The starting design is a nanobody of 117 residues, set against a HEPN domain-containing protein from Betaproteobacteria.

Target sequence: MKSALDLARRYLELADRDIVAFSKMKDDPDFHATTTCFHAQQGIEKCLKAVLVLHGIAFRKTHDLDELVDLLIARQIPHPFESTTLSVMNPYAVLLRYEDIEFAGVTPAEADKIVALVRRWAGEVVK

Starting nanobody sequence: QVQLAESGGGLVQPGGSLRLSCSASGGWDSIWIMGWYRQAPGKQRELVASIYIRGSSLTNYADSVKGRFTISRDNVEKRVYLEMNNLKPEDTAVYYCNALSKDDQYWGQGTQVTVSS

Modelled complex:
Amino acid sequence: MKSALDLARRYLELADRDIVAFSKMKDDPDFHATTTCFHAQQGIEKCLKAVLVLHGIAFRKTHDLDELVDLLIARQIPHPFESTTLSVMNPYAVLLRYEDIEFAGVTPAEADKIVALVRRWAGEVVK
Amino acid sequence: QVQLAESGGGLVQPGGSLRLSCSASGGWDSIWIMGWYRQAPGKQRELVASIYIRGSSLTNYADSVKGRFTISRDNVEKRVYLEMNNLKPEDTAVYYCNALSKDDQYWGQGTQVTVSS
């Protein structure tokens, strides 16, 4: 049987795969920002899921970061960001699905600040 | 399911102004971003402006419309607007509202904007 901590560490490990990809892509203009920021969004999502799993909080299959943050708020779990701070990353979860949408939101540098904030917090919580 | 309805298109002289409106029904809370796209005859559809619906009201504009067009939202009335000022013949196109949600993307039917003397 896997403990909540074992499951949380697995989510954090998966988050780190996306964060490493994002880190290698963010300063390389050969990568489209949508692709780069997709990995940022996936890393953040998995960090949130790691913390939720650690606390035994069920969540549905979702890419909506605001939904995951709402679960943290409802269970009064400390976190270093406002209720909608992560909302700017949501579109990147799905933009690669659509060839007929062109979108520009946050820059990779702005995304990097968000990734760093969330990953540091998740690492402190999931030891 | 999100349903989008555009209004406000029409015929206007160069230098004139129009305001487009897009109402969204059936899923506002699931929408992450809305925007206006346009397609002129013989050209590909292009982004004109977009705005985040949840949280920050961060906006983005095509270079060709910066300083002339303004996108805005009304979360109470579940609408987005495109204020188009100093219109040019090059702005002539069918303008489409788009919404990107966590589940899908949605398009309106389009509204014609014609800028002509």

Every structure here is a model, and every effect on binding is predicted from those models rather than measured. Residues are numbered sequentially along each chain, not by an antibody scheme.

The nanobody's W32 (CDR1), Y52 (CDR2) and L100 (CDR3) cover a largely hydrophobic helical surface formed by target V88, P91, V94, L95 and Y98. Its I33, Y37, L58 and N60 meet the adjoining target loop, from I101 to G105. Each trial makes substitutions in the template, the best nanobody so far. Residues belong to the nanobody unless identified as the target's.

## Trial 1: I33M and R54D

The I33M, R54D variant's predicted affinity sinks below the template's. In CDR1, M33 rests on target F103 as isoleucine did. In CDR2, R54 only grazes target D66, but D54 puts a negative charge near that acid. Repulsion is a plausible cause, though the substitutions are not tested apart.

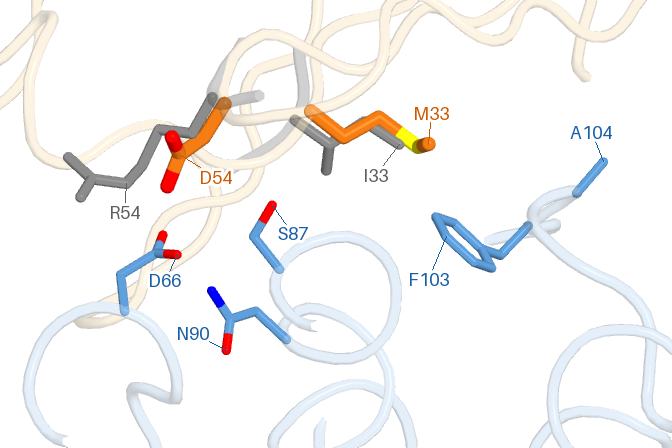
R54D and I33M near target D66, S87 and F103, with old side chains gray, new ones orange and target residues blue. Only one of the repeated predictions is pictured each time, with dashes for its possible hydrogen bonds; the text counts only contacts that most of the models share.

## Trial 2: L58F and D104I

Following L58F and D104I, predicted binding is greatly reduced. The larger ring at CDR2 position 58 trades target G105 for target V88 and V106, while CDR3 position 104 remains peripheral. L100 also loses its contact with target L95, so the pair may disturb the central packing.

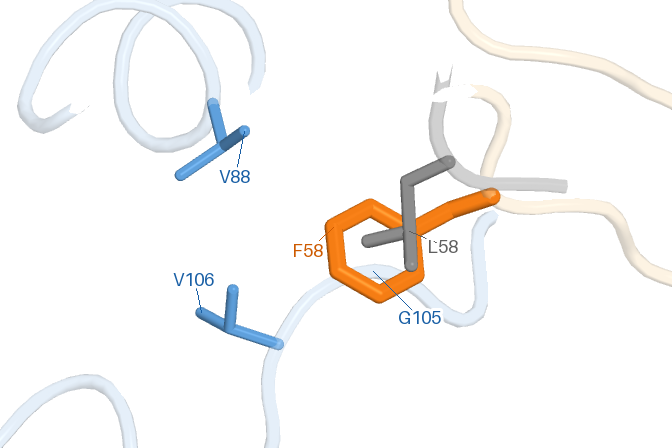
L58F beside target V88, G105 and V106.

## Trial 3: Y52F and L100T

Swap in Y52F and L100T and the nanobody is expected to end up a far weaker binder. Y52F removes the hydroxyl that can hydrogen-bond to the backbone of target V88. L100T puts a smaller, polar residue where leucine lies against target P91, V94, L95 and Y98. The variant cannot be placed reliably, so its new contacts are unknown.

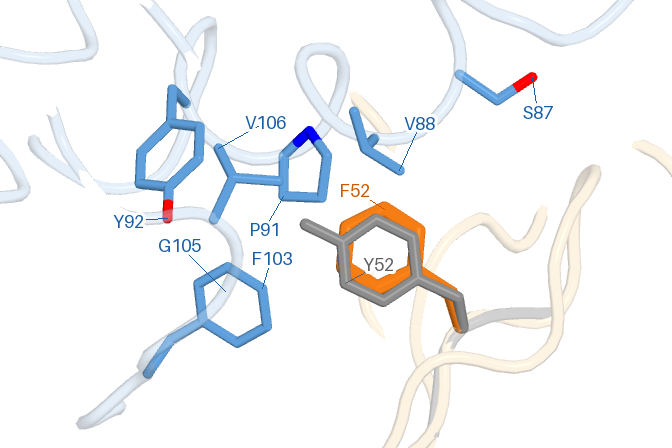
Y52F overlaid on the template's pose, near target V88, P91 and F103.

## Trial 4: S50D and L100K

Calculations indicate that S50D with L100K strongly disfavors complex formation. S50, in CDR2, only brushes target F103, whereas L100 sits amid hydrophobic side chains. Bringing charges to such surroundings is probably costly, but no dependable pose emerges to confirm it.

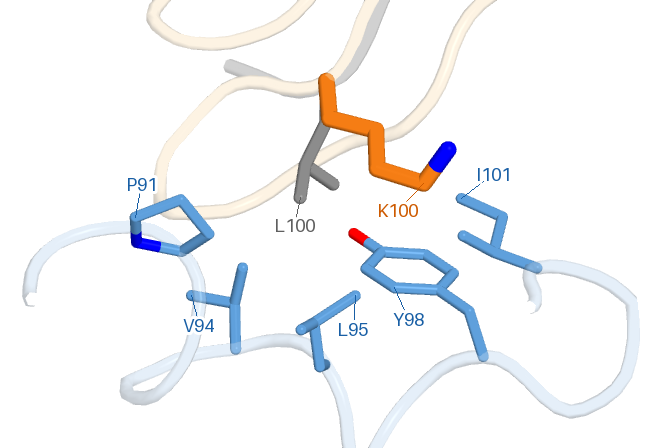
L100K overlaid on the template's pose, among target P91, V94, L95 and Y98.

## Trial 5: Y52F and L100H

The predicted verdict on Y52F with L100H is greatly reduced binding. Again the variant's placement is uncertain. The last three trials all replace L100 with something more polar, which suggests that this site needs a nonpolar residue, although each carries a second substitution.

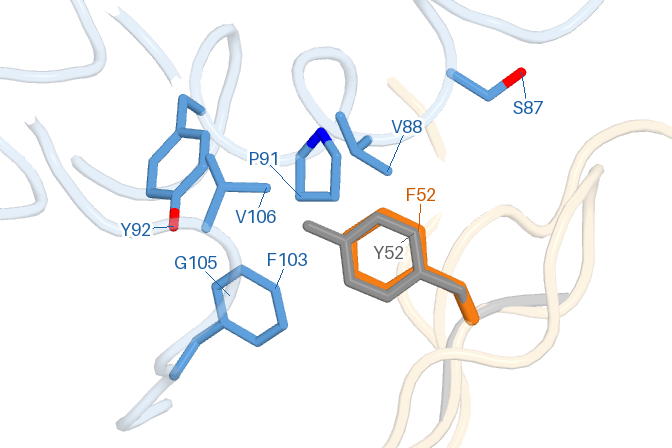
Y52F superimposed on the template's pose, beside target V88, P91 and F103.

## Trial 6: S30R and Q105N

The S30R, Q105N variant's predicted affinity rises above the template's. In CDR3, N105 stays against target Y98 and I101 but gives up glutamine's hydrogen bond to target D100. In CDR1, S30 has no lasting contact, and R30 approaches the like charge of target R60.

Neither change explains the gain. It may come from adjustments elsewhere: L47 meets target F103, L100 reaches target I101, and N60 hydrogen-bonds to the backbone of target A104. Both substitutions enter the template.

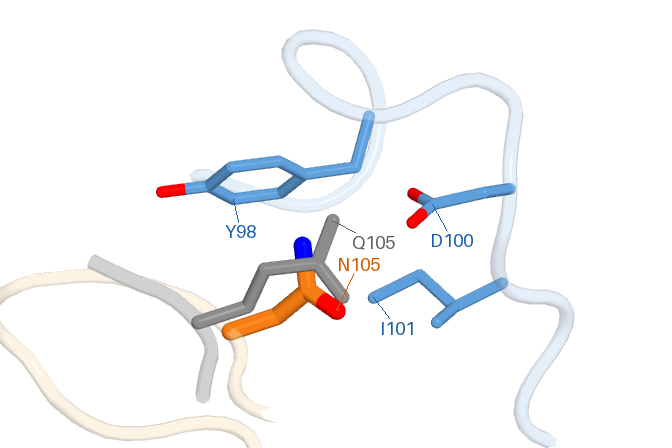
Q105N beside target Y98, D100 and I101.

## Trial 7: K102E and D103Y

Following K102E and D103Y in CDR3, predicted binding is enhanced. K102 forms a salt bridge with target D64 but lies close to the positive target R60. E102 pairs with that arginine instead, and hydrogen-bonds to target T62, the backbone of target H63 and, through its own backbone, target R97.

Y103 adds a hydrogen bond to target R60, where aspartate only skimmed target Y98. Turning repulsion into attraction probably helps, though the credit is shared. Both substitutions are carried forward.

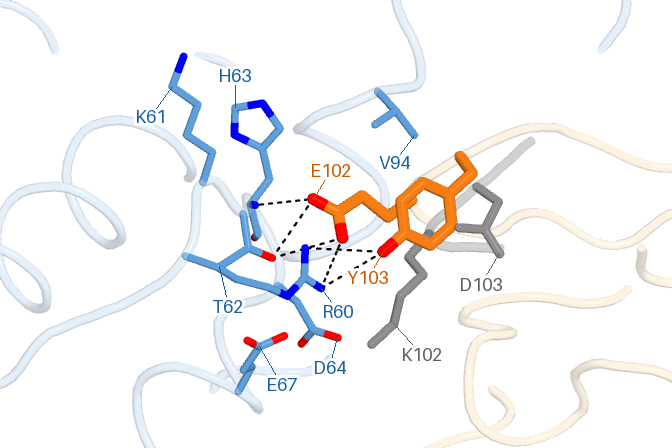
K102E and D103Y near target R60, T62, H63 and D64.

## Trial 8: D29S and D104G

Swap in D29S and D104G and the nanobody is predicted to bind much like the template. Position 29, in CDR1, makes no stable contact with either side chain, and position 104 stays at the fringe of target Y98. Neither acid seems to contribute much, and the template is unchanged.

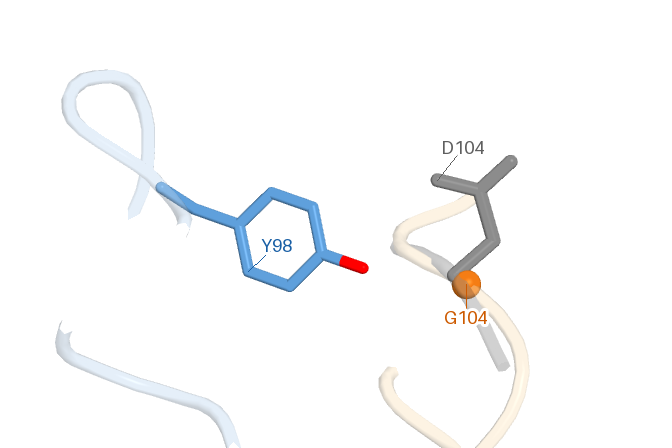
D104G beside target Y98.

## Trial 9: W28T and Y52I

Calculations indicate that W28T with Y52I is roughly neutral toward complex formation. CDR1 position 28 stays out of steady contact. I52 keeps target F103 but loses tyrosine's hydrogen bond and its packing against target V88, P91 and G105. New salt bridges from R30 to target D64 and D70 may compensate. Neither substitution is kept.

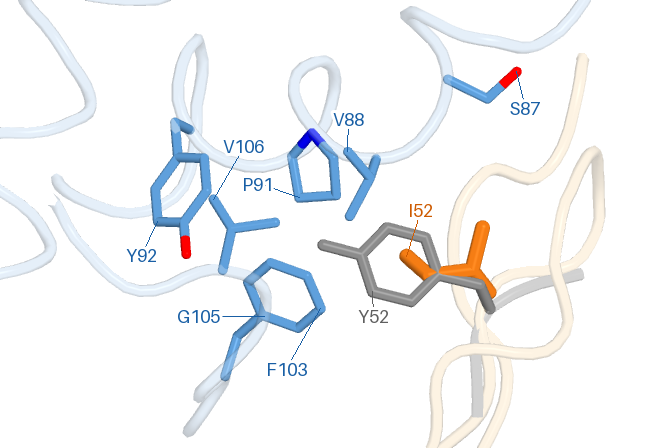
Y52I near target V88, P91, F103 and G105.

## Trial 10: Y52Q and L100F

The computed verdict on Y52Q with L100F is reduced binding. Q52 loses target P91 and moves its hydrogen bond to the backbone of target A104. F100 touches the same residues as leucine, yet E102 loses its bond to target R97, and W107 parts from target D100. The bulkier ring may displace its neighbors, but Y52Q could also be responsible.

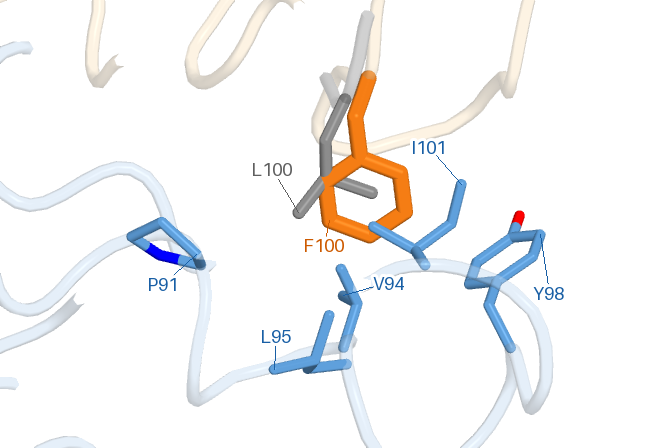
L100F among target P91, V94, L95, Y98 and I101.

## Trial 11: S101T, Y103E and N105L

With S101T, Y103E and N105L, all in CDR3, predicted affinity climbs above the template's. L105 keeps the contacts with target Y98 and I101, now using a nonpolar side chain, and its backbone gains a hydrogen bond to that tyrosine. T101, like serine, hardly reaches target V94, and E103 loses the bond to target R60. N105L therefore looks the likeliest contributor, though it is not isolated. All three join the template.

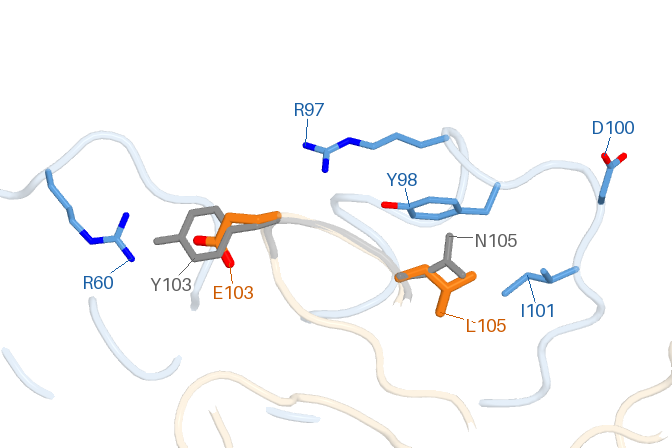
N105L and Y103E near target R60, R97, Y98 and I101.

## Trial 12: R54E and E102K

Following R54E and E102K, modelled binding is reduced. In this template R54 forms salt bridges with target D64 and D66, and E54 faces both with a like charge. K102 finds target D64 and E67, but abandons glutamate's hydrogen bonds and sits near the positive target R60. Both reversals appear to work against the target's charge pattern.

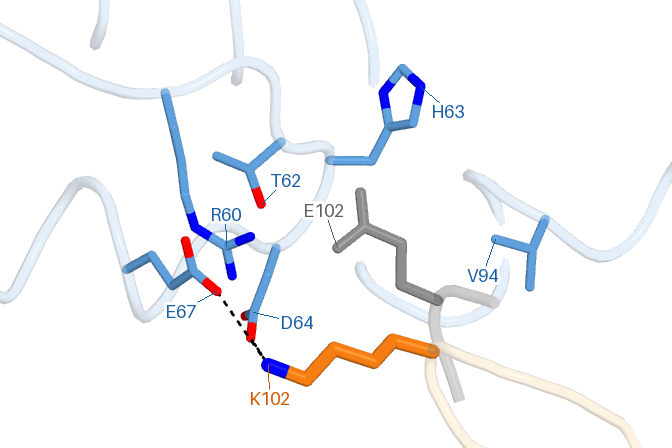
E102K near target R60, T62, H63, D64 and E67.

## Trial 13: G55L, D104G and L105P

Swap in G55L, D104G and L105P and the prediction is a weaker binder. L55, in CDR2, gains packing against target S83, T84 and S87, while position 104 remains marginal. P105 still touches target Y98 and I101 but loses the backbone hydrogen bond. Proline is rigid and lacks an amide hydrogen, so it may distort CDR3, where L100 and E102 also shed contacts.

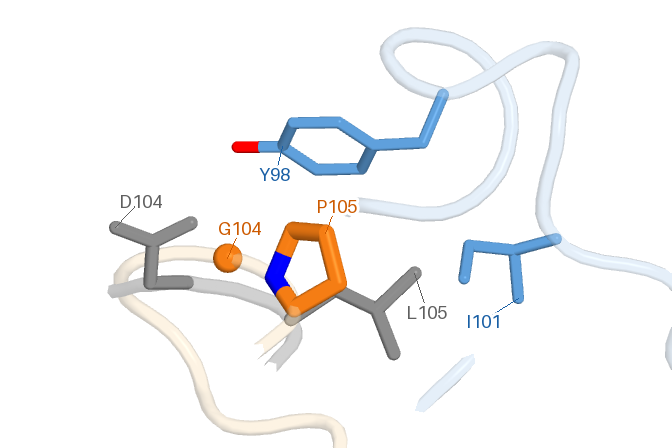
L105P and D104G beside target Y98 and I101.

## Trial 14: Y52I and L105N

Calculations indicate that Y52I with L105N disfavors complex formation. I52 leaves target V88 and P91 for target F103, and N105 lacks the backbone bond to target Y98. Y52I is tolerated in trial 9, which points toward L105N, although the template and the accompanying substitution differ there.

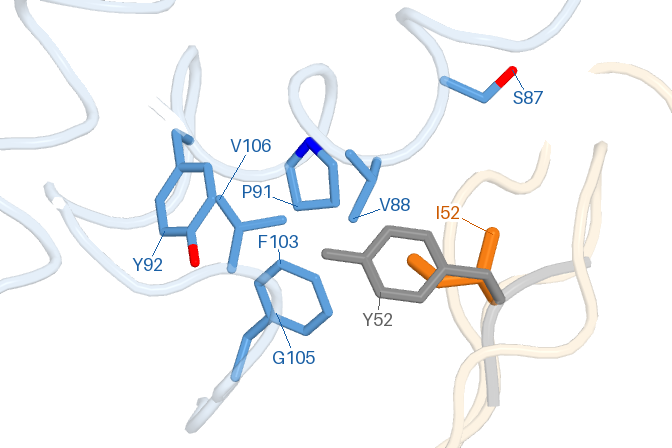
Y52I beside target V88, P91 and F103.

## Trial 15: R54K, L58P and E102N

The predicted verdict on R54K, L58P and E102N is reduced binding. K54 keeps the salt bridge to target D66 but not to target D64, and position 58 makes little contact either way. Of glutamate's network, neutral N102 retains only the bond to the backbone of target H63. E103 takes over the pairing with target R60, apparently without making up the losses.

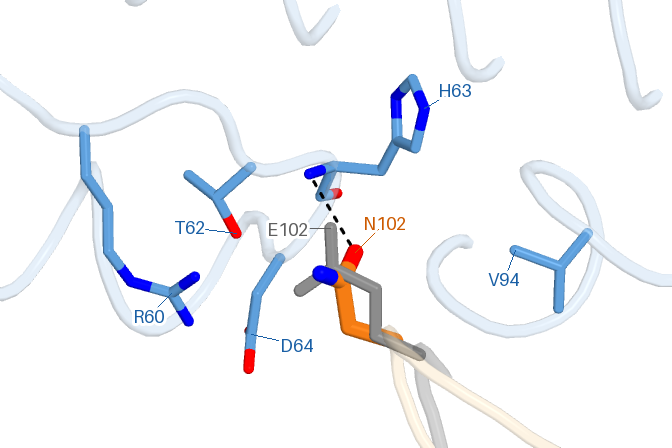
E102N near target R60, T62 and H63.

## Trial 16: I53M and E102K

The I53M, E102K variant's computed affinity falls below the template's. CDR2 position 53 has no persistent contact before or after. K102 pairs with target E67 and keeps the backbone bond to target R97, but loses target R60, T62 and H63. Together with trial 12, this suggests that a different salt bridge cannot replace glutamate's network.

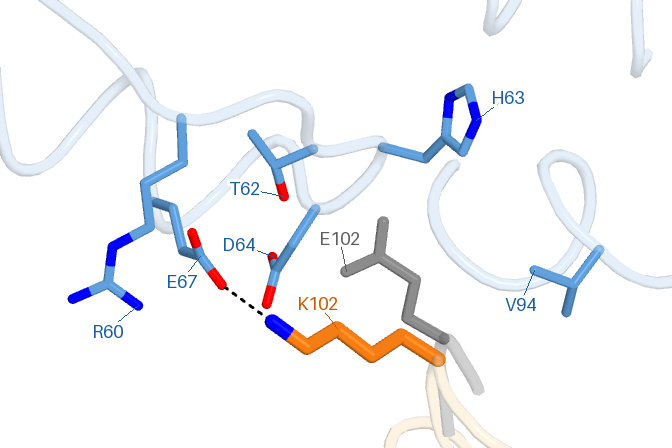
E102K beside target R60, T62, H63 and E67.

## Trial 17: W32Y and L105Q

Following W32Y and L105Q, predicted binding drops sharply. W32 hydrogen-bonds to target D64 and spreads across target N90, P91 and V94, whereas the smaller Y32 holds only the valine. Q105 loses target I101 and scarcely reaches target Y98. The whole nanobody shifts, and Y37 and Y52 lose their bonds to the target backbone, perhaps because two anchors are disturbed at once.

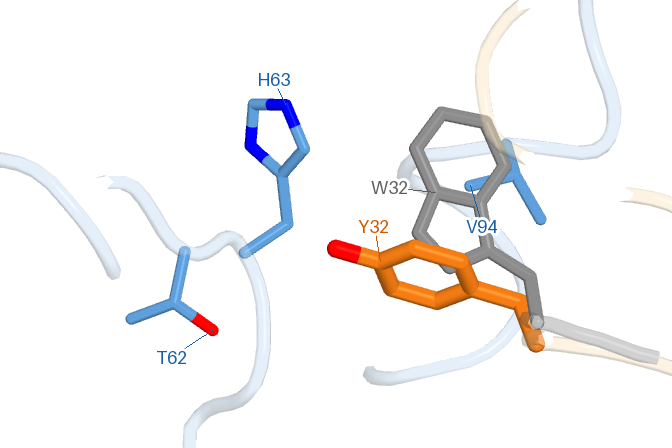
W32Y near target T62, H63 and V94, with the template overlaid on the variant's pose.

## Trial 18: L100W and E102H

Swap in L100W and E102H and the nanobody is expected to bind far more weakly. W100 leaves target P91 and V94 and reaches target I101 and F103, suggesting that it is too large for leucine's place. H102 replaces the salt bridge and hydrogen bonds with glancing contacts, and W32 loses its bond to target D64. Either substitution could account for much of the decline.

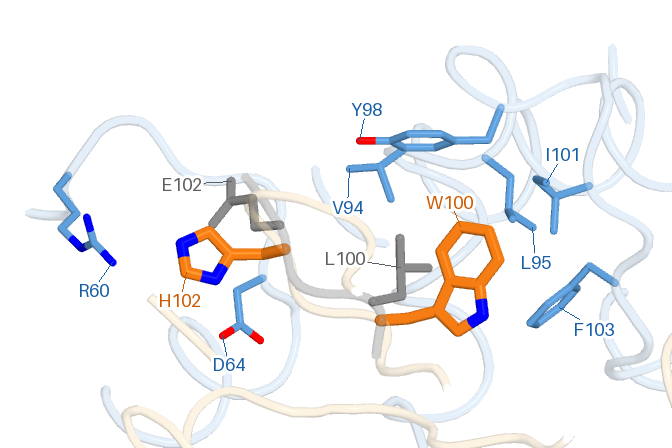
E102H and L100W near target R60, V94, L95, Y98 and F103.

## The final design

The best design is the template from trial 11, predicted to bind far better than the start and modelled with a confident interface. Its net substitutions are S30R, S101T, K102E, D103E and Q105L.

Final nanobody sequence: QVQLAESGGGLVQPGGSLRLSCSASGGWDRIWIMGWYRQAPGKQRELVASIYIRGSSLTNYADSVKGRFTISRDNVEKRVYLEMNNLKPEDTAVYYCNALTEEDLYWGQGTQVTVSS

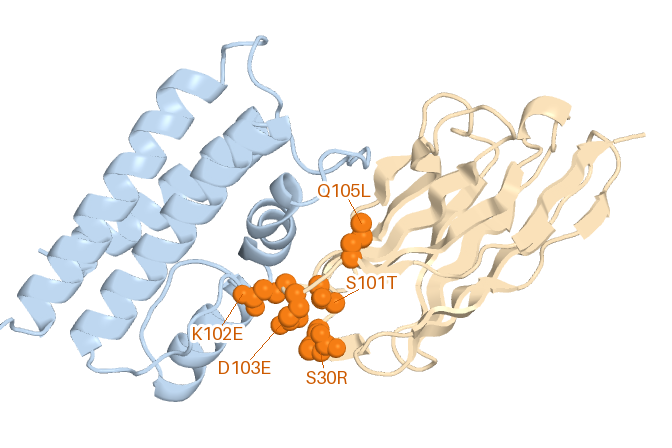
The final complex, with the target pale blue, the nanobody pale orange and side chains that differ from the start as orange spheres.

## What this target wants

The predictions favor a hydrophobic center with closely fitted side chains: tryptophan at 32 over target N90, P91 and V94, leucine at 100 against target P91, V94, L95 and Y98, and leucine at 105 on target Y98 and I101. Tyrosine at 52 adds packing and a hydrogen bond at target V88, though isoleucine is tolerated in one setting. Framework residues Y37, L47 and N60 hold the target loop at its E102 and A104.

Around that center, they favor complementary charges: glutamate at nanobody position 102 for target R60, T62 and H63, and arginine at 54 for target D64 and D66.

They argue against polar, charged or bulky aromatic residues at 100, an acid at 54, giving up the acid at 102, proline or polar amides at 105, and a smaller ring at 32. Because every trial combines substitutions, each preference remains an inference from the contacts and outcomes together.